Engineer: The target is a bacterial heavy metal-responsive transcriptional regulator, with this sequence: MMRIGELAEHVGVNTRTIRYYESIGLLPDVDRSSAGCRIYSKDDVERVAFIRRAQRLDLTLDEIREVLALRERGERPCGYVLDVAHVRLGELDRRIAEMQHAREELRALLQRAGELPDDGCYGQLIQHQ

The starting design is a 72-residue minibinder: NLYSLSEEELDKLLFRAVAEGDVEGMRAAIEALGAHYADQETFIAELREAARVMPRREEFLAVVDEYERKHQ

The predicted pose of the binder on its target:
């Protein structure tokens, strides 16, 4: 059993993030010591660690809640998580393509600008130094 | 009277303001929270970390950016 500062250090987040997770219901049923201090279990460590991994995968709050609900019911969420990961991967692939397209548009603009006669046009388009 | 509230109570007010889209409430809570920290860089980084799960993070992050400019 540990206090919020110990949990934060263990998982690598600040205490404000943990309090936020509580405020939105991702950490249910926080026990308290006889002195009224919040106390956390090893299950809470695992739950926060999962939430952080889910954030790295850019899962939505609703998706995170669903996985936690499956886990709370004793179900193995592997199939659900894999389905979400496939959807998220497709979204990421689309974003990457959009960024690559924007990069190529900028590269083409710079190529055309380099082919123009040298004049003040470059100074107006390019950040001054 | 916000400055007399604990950090935990101020966090509750901040999170409510975020949920409601209350930009003035966010600003007031962040100003009061900042008074609890000597290290402003750490405080601001903590706010940005918490924002990553927030549904209205754009408004919240704008307030954090405003606070940062004010307290460089």
């Amino acid at each position: 059993m540990m206090r919020i500062g110990e949990l934060a250090e263990h998982v690598g987040v600040n205490t404000r993030t943990i309090r936020y997770y509580e405020s939105i219901g991702l950490l249910p049923d926080v026990d308290r010591s006889s002195a009224g201090c919040r106390i956390y279990s090893k299950d809470d460590v695992e739950r926060v660690a999962f939430i952080r991994r889910a954030q790295r995968l850019d899962l939505t709050l609703d998706e995170i809640r669903e996985v936690l609900a499956l886990r709370e019911r004793g179900e193995r969420p592997c199939g659900y998580v894999l389905d979400v990961a496939h959807v998220r991967l497709g979204e990421l692939d689309r974003r990457i393509a959009e960024m690559q397209h924007a990069r190529e548009e900028l590269r083409a603009l710079l190529q055309r600008a380099g082919e123009l006669p040298d004049d003040g046009c470059y100074g107006q388009l390019i950040q001054h130094q | 009277n916000l400055y007399s509230l604990s950090e935990e109570e101020l966090d509750k007010l901040l999170f409510r303001a975020v949920a409601e889209g209350d930009v003035e409430g966010m600003r007031a809570a962040i100003e009061a929270l900042g008074a609890h920290y000597a290290d402003q860089e750490t405080f601001i980084a903590e706010l940005r970390e918490a924002a990553r799960v927030m549904p209205r993070r754009e408004e919240f992050l704008a307030v954090v950016d405003e606070y940062e400019r004010k307290h460089q």

What does the site look like?

Analyst: On the target, the helical residues Arg16, Arg19, Arg52 and Gln55 lie around Tyr20 and Tyr21, with Asn14 and Arg38 in loops. The binder meets them mainly with its first and third helices. All the structures and binding effects we discuss are computed, not measured.

Engineer: What does changing the binder's tyrosine 37 to tryptophan do?

Analyst: It is predicted to be neutral. Tyr37, in a loop, hydrogen-bonds to the target's Arg16, whereas tryptophan only grazes it. That bond seems dispensable, and the starting design remains the incumbent, the best so far.

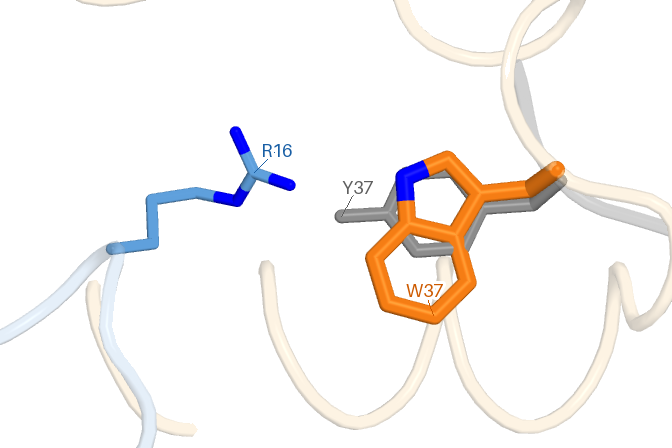
Tyrosine 37 to tryptophan beside the target's Arg16, with the old side chain gray, the new one orange and target residues blue, as in all close-ups. The close-ups each come from a single predicted structure, whose polar contacts are dashed; the text counts only contacts that most of the models share.

Engineer: And alanine 50 to glutamate, in the third helix?

Analyst: The calculation disfavors it. Ala50 lightly touches the target's Arg16, Thr17 and Tyr20, and with glutamate there is no reliable pose. Despite the arginine nearby, this spot may be too enclosed for a charge.

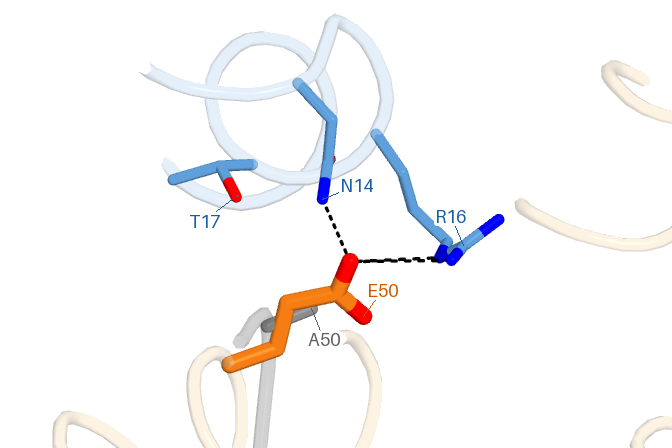
Alanine 50 to glutamate, with the target's Asn14, Arg16 and Thr17.

Engineer: Suppose we combine glutamate 7 to valine, glutamate 49 to tyrosine and valine 53 to serine.

Analyst: That variant is expected to be a far weaker binder. In the incumbent, first-helix Glu7 forms salt bridges with the target's Arg16 and Arg19. In the third helix, Glu49 pairs with the target's Arg52 and hydrogen-bonds to its Asn14, while Val53 rests against its Tyr20, Tyr21 and Gln55. The variant gives up both acids and a nonpolar side chain, and its placement is uncertain, so the blame can't be divided.

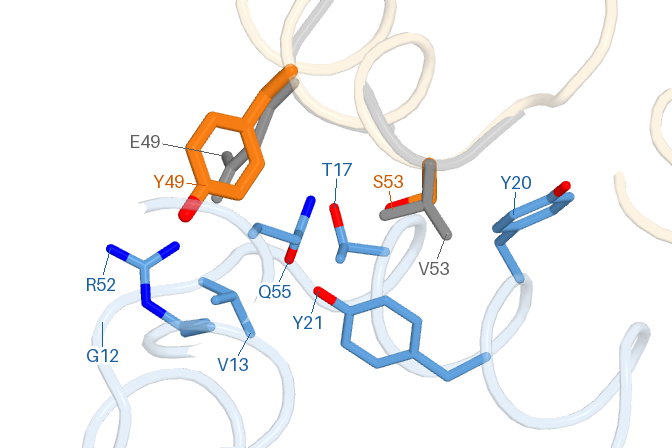
Glutamate 49 to tyrosine and valine 53 to serine, overlaid on the earlier pose near the target's Tyr20, Tyr21 and Arg52.

Engineer: What about glutamate 7 to alanine, phenylalanine 15 to tryptophan and glutamate 49 to arginine?

Analyst: Together they are predicted to be very harmful, and no dependable pose emerges. Phe15, in the first helix, lies against the target's Arg16, Arg19, Tyr20 and Ser23. Enlarging it could crowd that patch, while Arg49 could repel the target's Arg52, but neither effect is isolated.

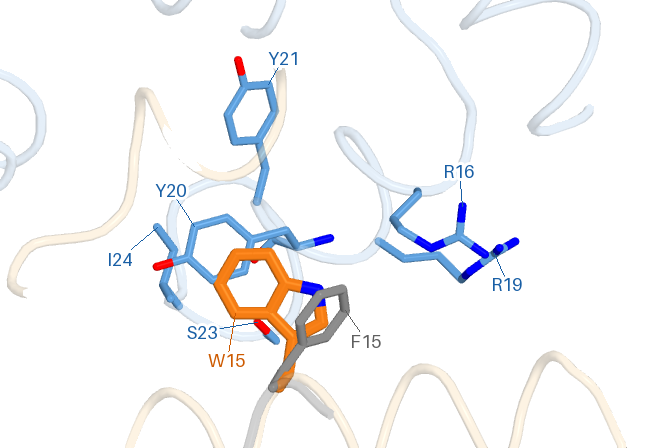
Phenylalanine 15 to tryptophan, overlaid on the earlier pose near the target's Arg16, Arg19, Tyr20 and Ser23.

Engineer: How do glutamate 7 to aspartate, glutamate 49 to methionine and arginine 52 to leucine fare?

Analyst: This variant is predicted to bind more weakly. Position 7 keeps its charge on a shorter arm, position 49 loses its charge, and the binder's Arg52 was only brushing the target's Gln55. Losing the acid at 49 is a plausible cause, though the pose is too uncertain to say.

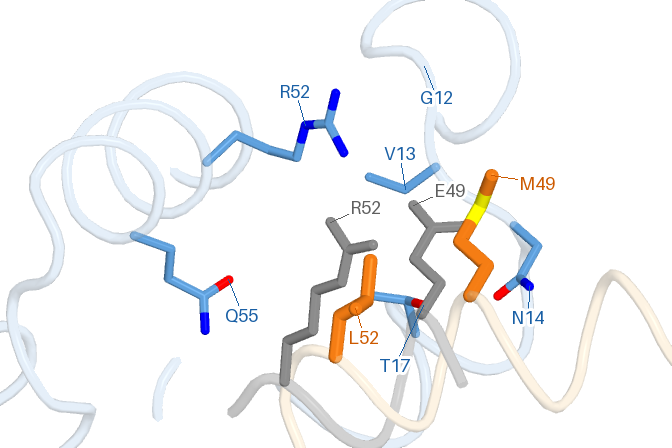
Glutamate 49 to methionine and arginine 52 to leucine, with the target's Asn14, Arg52 and Gln55.

Engineer: What happens with valine 53 to alanine alone?

Analyst: The calculation favors it, and it becomes the incumbent. Alanine still sits against the target's Tyr20 and Tyr21 but gives up valine's packing on Gln55. Alanine suits a helix better than valine does, which may contribute, but the contacts alone don't explain the gain.

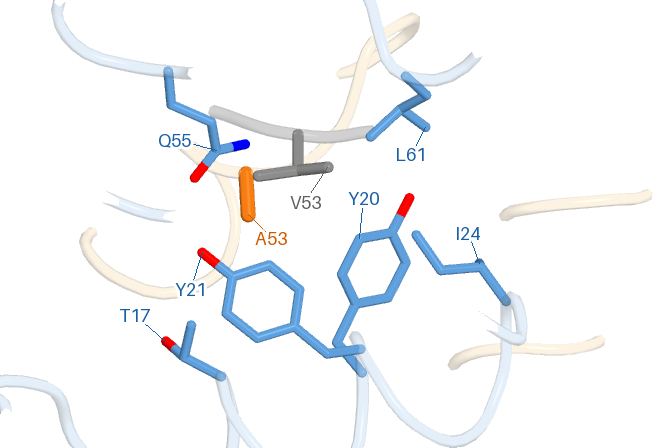
Valine 53 to alanine, with the target's Tyr20, Tyr21 and Gln55.

Engineer: From there, alanine 53 to isoleucine?

Analyst: It is predicted to be harmless, with no gain, so Ala53 stays. Isoleucine touches both target tyrosines and reaches Gln55, while the binder's Ala50 loses its packing on the target's Arg16. Since this larger side chain matches alanine, smallness can't be the whole story.

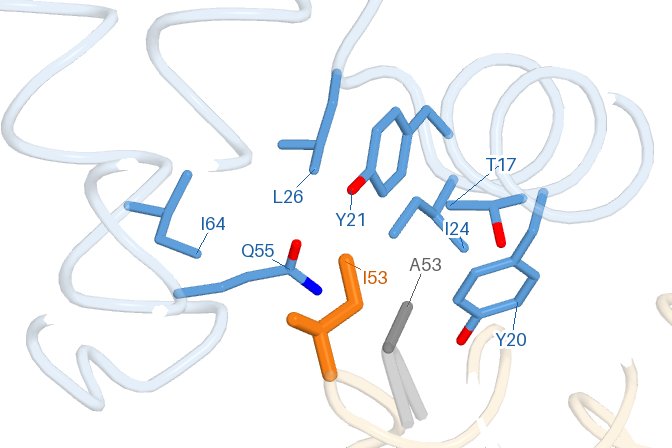
Alanine 53 to isoleucine, with the target's Tyr20, Tyr21 and Gln55.

Engineer: How about glutamate 49 to asparagine?

Analyst: The result is expected to bind much more weakly, and it has no trustworthy pose. Asparagine is shorter and uncharged, so it cannot keep the salt bridge to the target's Arg52. This single substitution suggests that losing Glu49 could account for much of the harm in the earlier combinations.

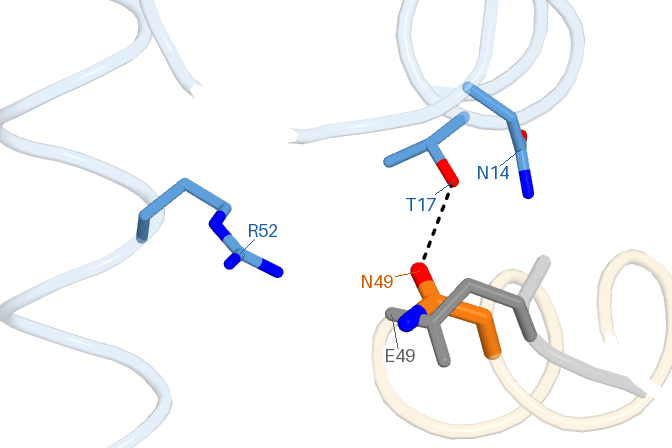
Glutamate 49 to asparagine, with the target's Asn14, Thr17 and Arg52.

Engineer: And glutamate 46 to phenylalanine, also in the third helix?

Analyst: That is predicted to be strongly deleterious. Glu46 lies against the target's Asn14, makes a backbone hydrogen bond with it and forms a salt bridge with Arg16. A bulky, uncharged ring is probably a poor match for so polar a spot, and the variant can't be placed with confidence.

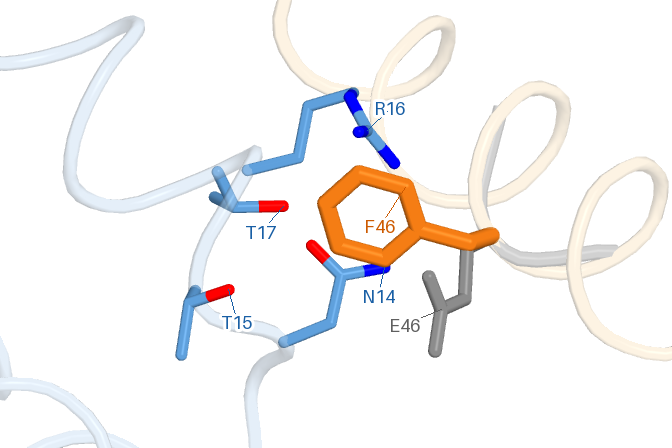
Glutamate 46 to phenylalanine, overlaid on the earlier pose near the target's Asn14 and Arg16.

Engineer: What of glutamate 46 to aspartate?

Analyst: It is predicted to bind more tightly. Aspartate keeps glutamate's interactions with the target's Asn14 and Arg16 and adds a hydrogen bond to Asn14, although the binder's Glu8 stops packing on the target's Arg19. The shorter acid seems better placed to serve both partners. The incumbent now carries Asp46 and Ala53.

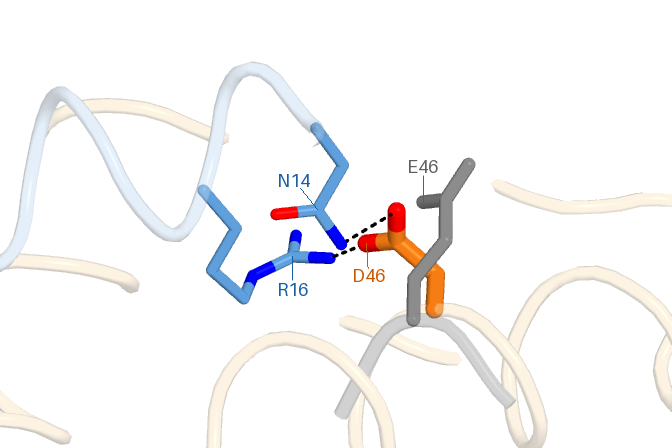
Glutamate 46 to aspartate, with the target's Asn14 and Arg16.

Engineer: Does proline 55 to serine, in the loop after the third helix, change anything?

Analyst: The calculation has no real preference, so proline stays. Pro55 leans on the target's Leu61, whereas serine merely skims Tyr20. That nonpolar contact appears to contribute little.

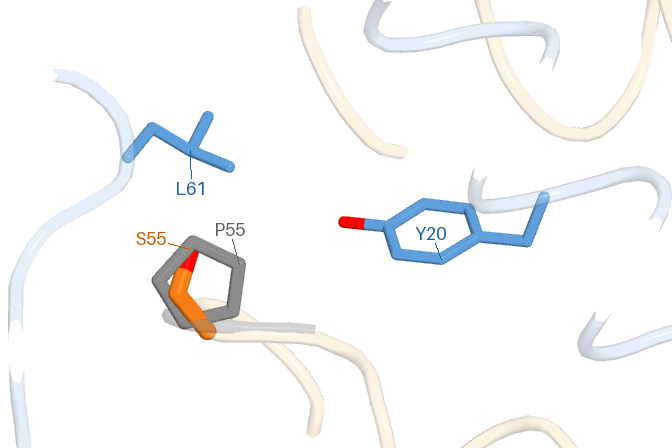
Proline 55 to serine, with the target's Tyr20 and Leu61.

Engineer: Take glutamate 7 to histidine, glutamate 49 to isoleucine and alanine 53 to serine together.

Analyst: They are heavily disfavored by the calculation. In this incumbent, Glu7 pairs with the target's Arg16, Glu49 rests on its Asn14, and Ala53 meets both tyrosines and makes a backbone hydrogen bond with Gln55. The variant has no convincing pose. Removing acids opposite an arginine-rich surface may be responsible, but serine beside the rings could also contribute.

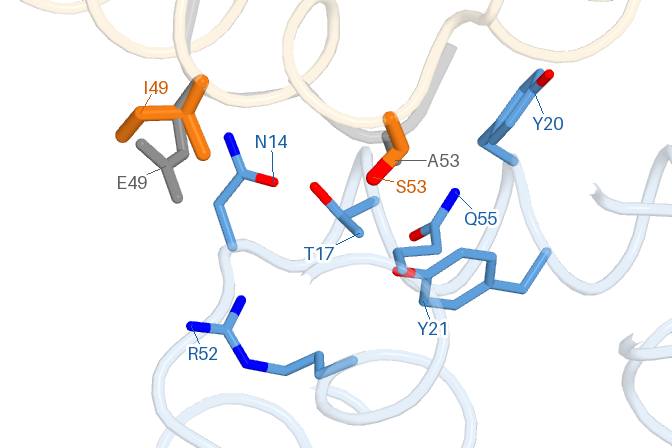
Alanine 53 to serine and glutamate 49 to isoleucine, overlaid on the earlier pose near the target's Asn14, Tyr20, Tyr21 and Arg52.

Engineer: What about leucine 33 to alanine, in the second helix?

Analyst: A weaker binder is expected. Leu33 hardly reaches the target's Arg16, and alanine makes no consistent target contact. The binder's Asp46 also loses its packing on the target's Asn14, so the leucine may act indirectly, supporting the helices that do the binding.

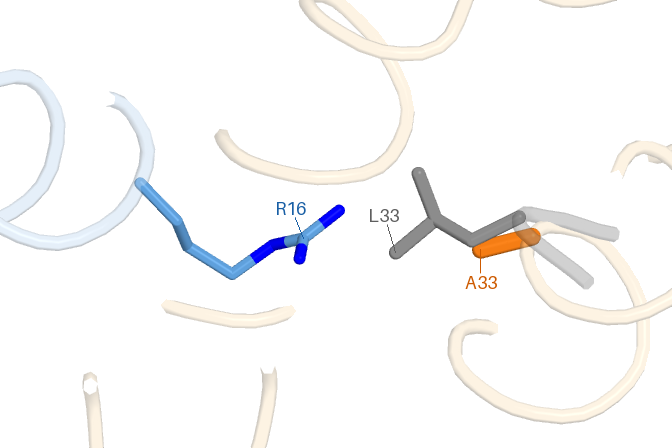
Leucine 33 to alanine, with the target's Arg16.

Engineer: And phenylalanine 15 to tryptophan by itself?

Analyst: It is predicted to be very harmful. Tryptophan keeps contact with the target's Arg16, Tyr20 and Ser23 but loses Arg19. Arg16 also loses its packing with the binder's Asp11 and its salt bridge with Asp46. The larger ring apparently disturbs the arrangement around that arginine.

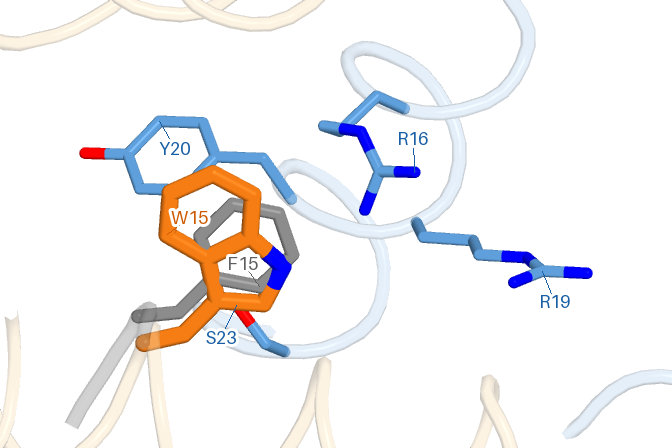
Phenylalanine 15 to tryptophan, with the target's Arg16, Arg19, Tyr20 and Ser23.

Engineer: How does alanine 50 to leucine compare?

Analyst: It comes out neutral in the prediction, and the incumbent stands. Ala50 now packs on the target's Arg16, and leucine extends that to Tyr20. Meanwhile the binder's Asp11 stops packing on the target's Arg19, and its Leu47 on Arg16, which may cancel the gain. There seems to be room for nonpolar bulk here.

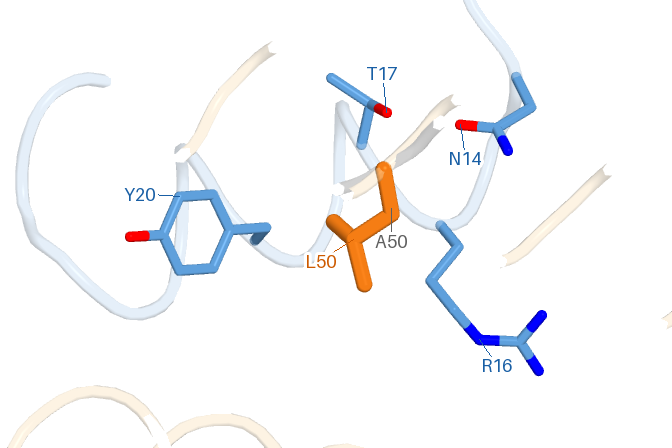
Alanine 50 to leucine, with the target's Arg16 and Tyr20.

Engineer: What does alanine 53 to methionine do?

Analyst: The calculation disfavors it. Methionine packs on the target's Tyr20, Gln55, Leu61 and Ile64, but loses Tyr21 and the backbone hydrogen bond to Gln55. The binder's Asp46 also loses its salt bridge to Arg16, and its Pro55 parts from Leu61. The longer reach may shift the binder at the expense of more useful interactions.

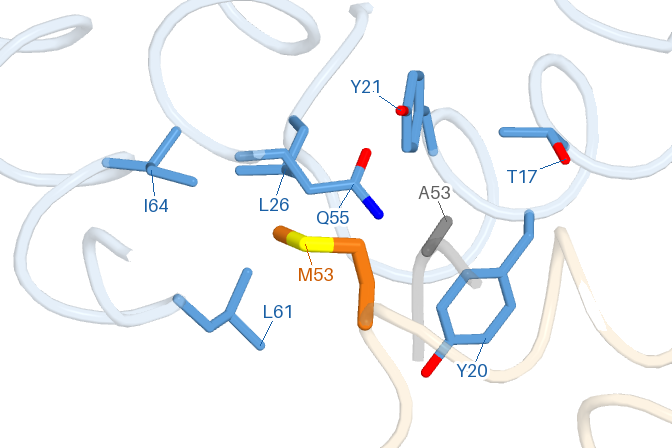
Alanine 53 to methionine, with the target's Tyr20, Gln55, Leu61 and Ile64.

Engineer: Suppose we combine tyrosine 37 to tryptophan, alanine 50 to phenylalanine and methionine 54 to isoleucine.

Analyst: The set is predicted to be beneficial, and all three join the incumbent. Phe50 lies against the target's Arg16 and Tyr20, while Ile54, in the loop, keeps methionine's contact with Tyr20. Trp37 again gives up the hydrogen bond to Arg16. Packing is also lost between the binder's Asp11, Leu47 and Ala53 and the target's Arg19, Arg16 and Tyr20, respectively. An aromatic ring suits arginine and tyrosine neighbors, and Trp37 alone was neutral earlier, but no single substitution can be credited.

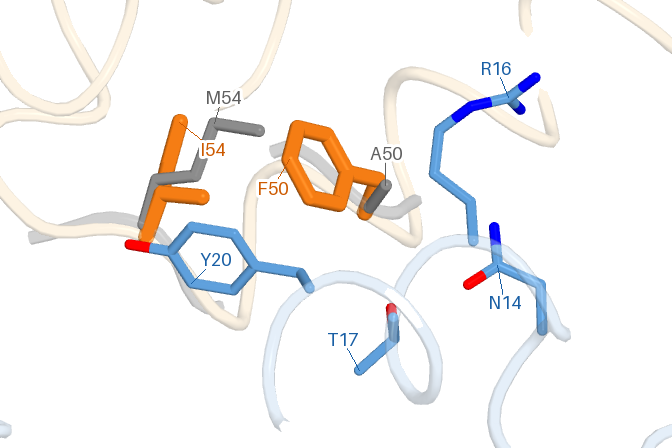
Alanine 50 to phenylalanine and methionine 54 to isoleucine, with the target's Arg16 and Tyr20.

Engineer: And the binder's arginine 52 to methionine?

Analyst: It is predicted to be harmless but no better, so arginine stays. The binder's Arg52 sits near the target's Arg52, and methionine removes that meeting of like charges while only grazing the target's Gln55. The repulsion seems to cost little, perhaps because water screens it.

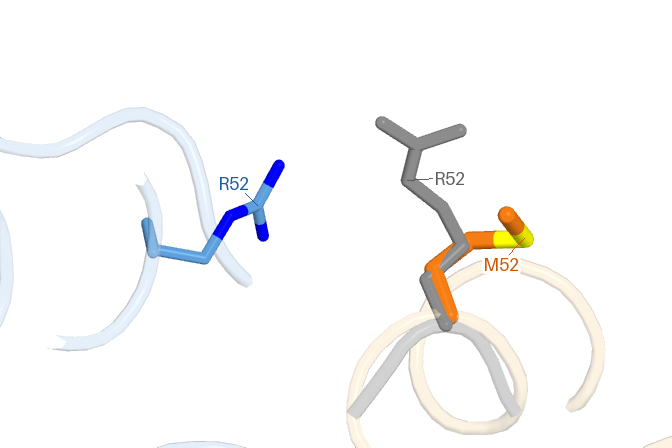
Arginine 52 to methionine in the binder, with the target's Arg52.

Engineer: What about alanine 53 to proline?

Analyst: That variant is predicted to bind far more weakly. Alanine's packing on the target's Tyr21 and its backbone hydrogen bond with Gln55 give way to glancing contacts, and the binder's Pro55 leaves the target's Leu61. Proline lacks a backbone amide hydrogen and probably distorts the end of the helix.

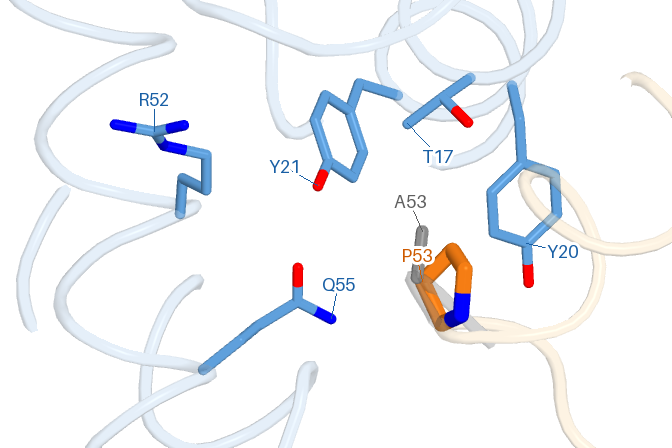
Alanine 53 to proline, with the target's Tyr20, Tyr21 and Gln55.

Engineer: Which design is best overall?

Analyst: The one carrying Trp37, Asp46, Phe50, Ala53 and Ile54. It is expected to be a far stronger binder than the starting design, and its interface is modelled with confidence. Its sequence is: NLYSLSEEELDKLLFRAVAEGDVEGMRAAIEALGAHWADQETFIADLREFARAIPRREEFLAVVDEYERKHQ

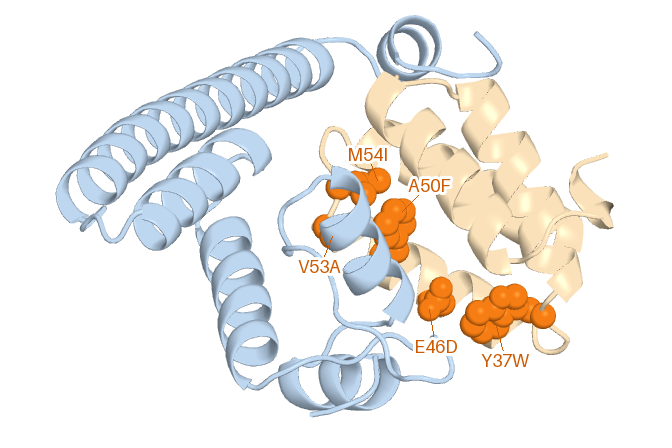
The final complex, with the target pale blue, the binder pale orange and the side chains that differ from the start as orange spheres.

Engineer: So what does this target want from a binder?

Analyst: The predictions favor acids facing its arginines, with well-fitted nonpolar side chains against its tyrosines. The clearest cases are a short acid at binder position 46, serving the target's Asn14 and Arg16, and glutamate at 49, facing its Arg52. The binder's Glu7, Glu8 and Asp11 add salt bridges to the target's Arg16, Arg38 and Arg19, though none is tested alone.

For packing, they favor phenylalanine at 15, against the target's Arg16, Arg19 and Tyr20, and alanine or isoleucine at 53, beside Tyr21. Phe50 and Ile54 cover the target's Tyr20 and are favored as a set with Trp37, while the binder's Leu33 seems to give support from behind. Binder positions 37, 52 and 55 tolerate the substitutions tried singly.

They disfavor replacing the acid at 46 or 49 with an uncharged residue, enlarging Phe15 to tryptophan, trimming Leu33, and placing glutamate at 50 or methionine or proline at 53. Extra contact is not enough in these models, especially when it unsettles the interactions around the target's Arg16.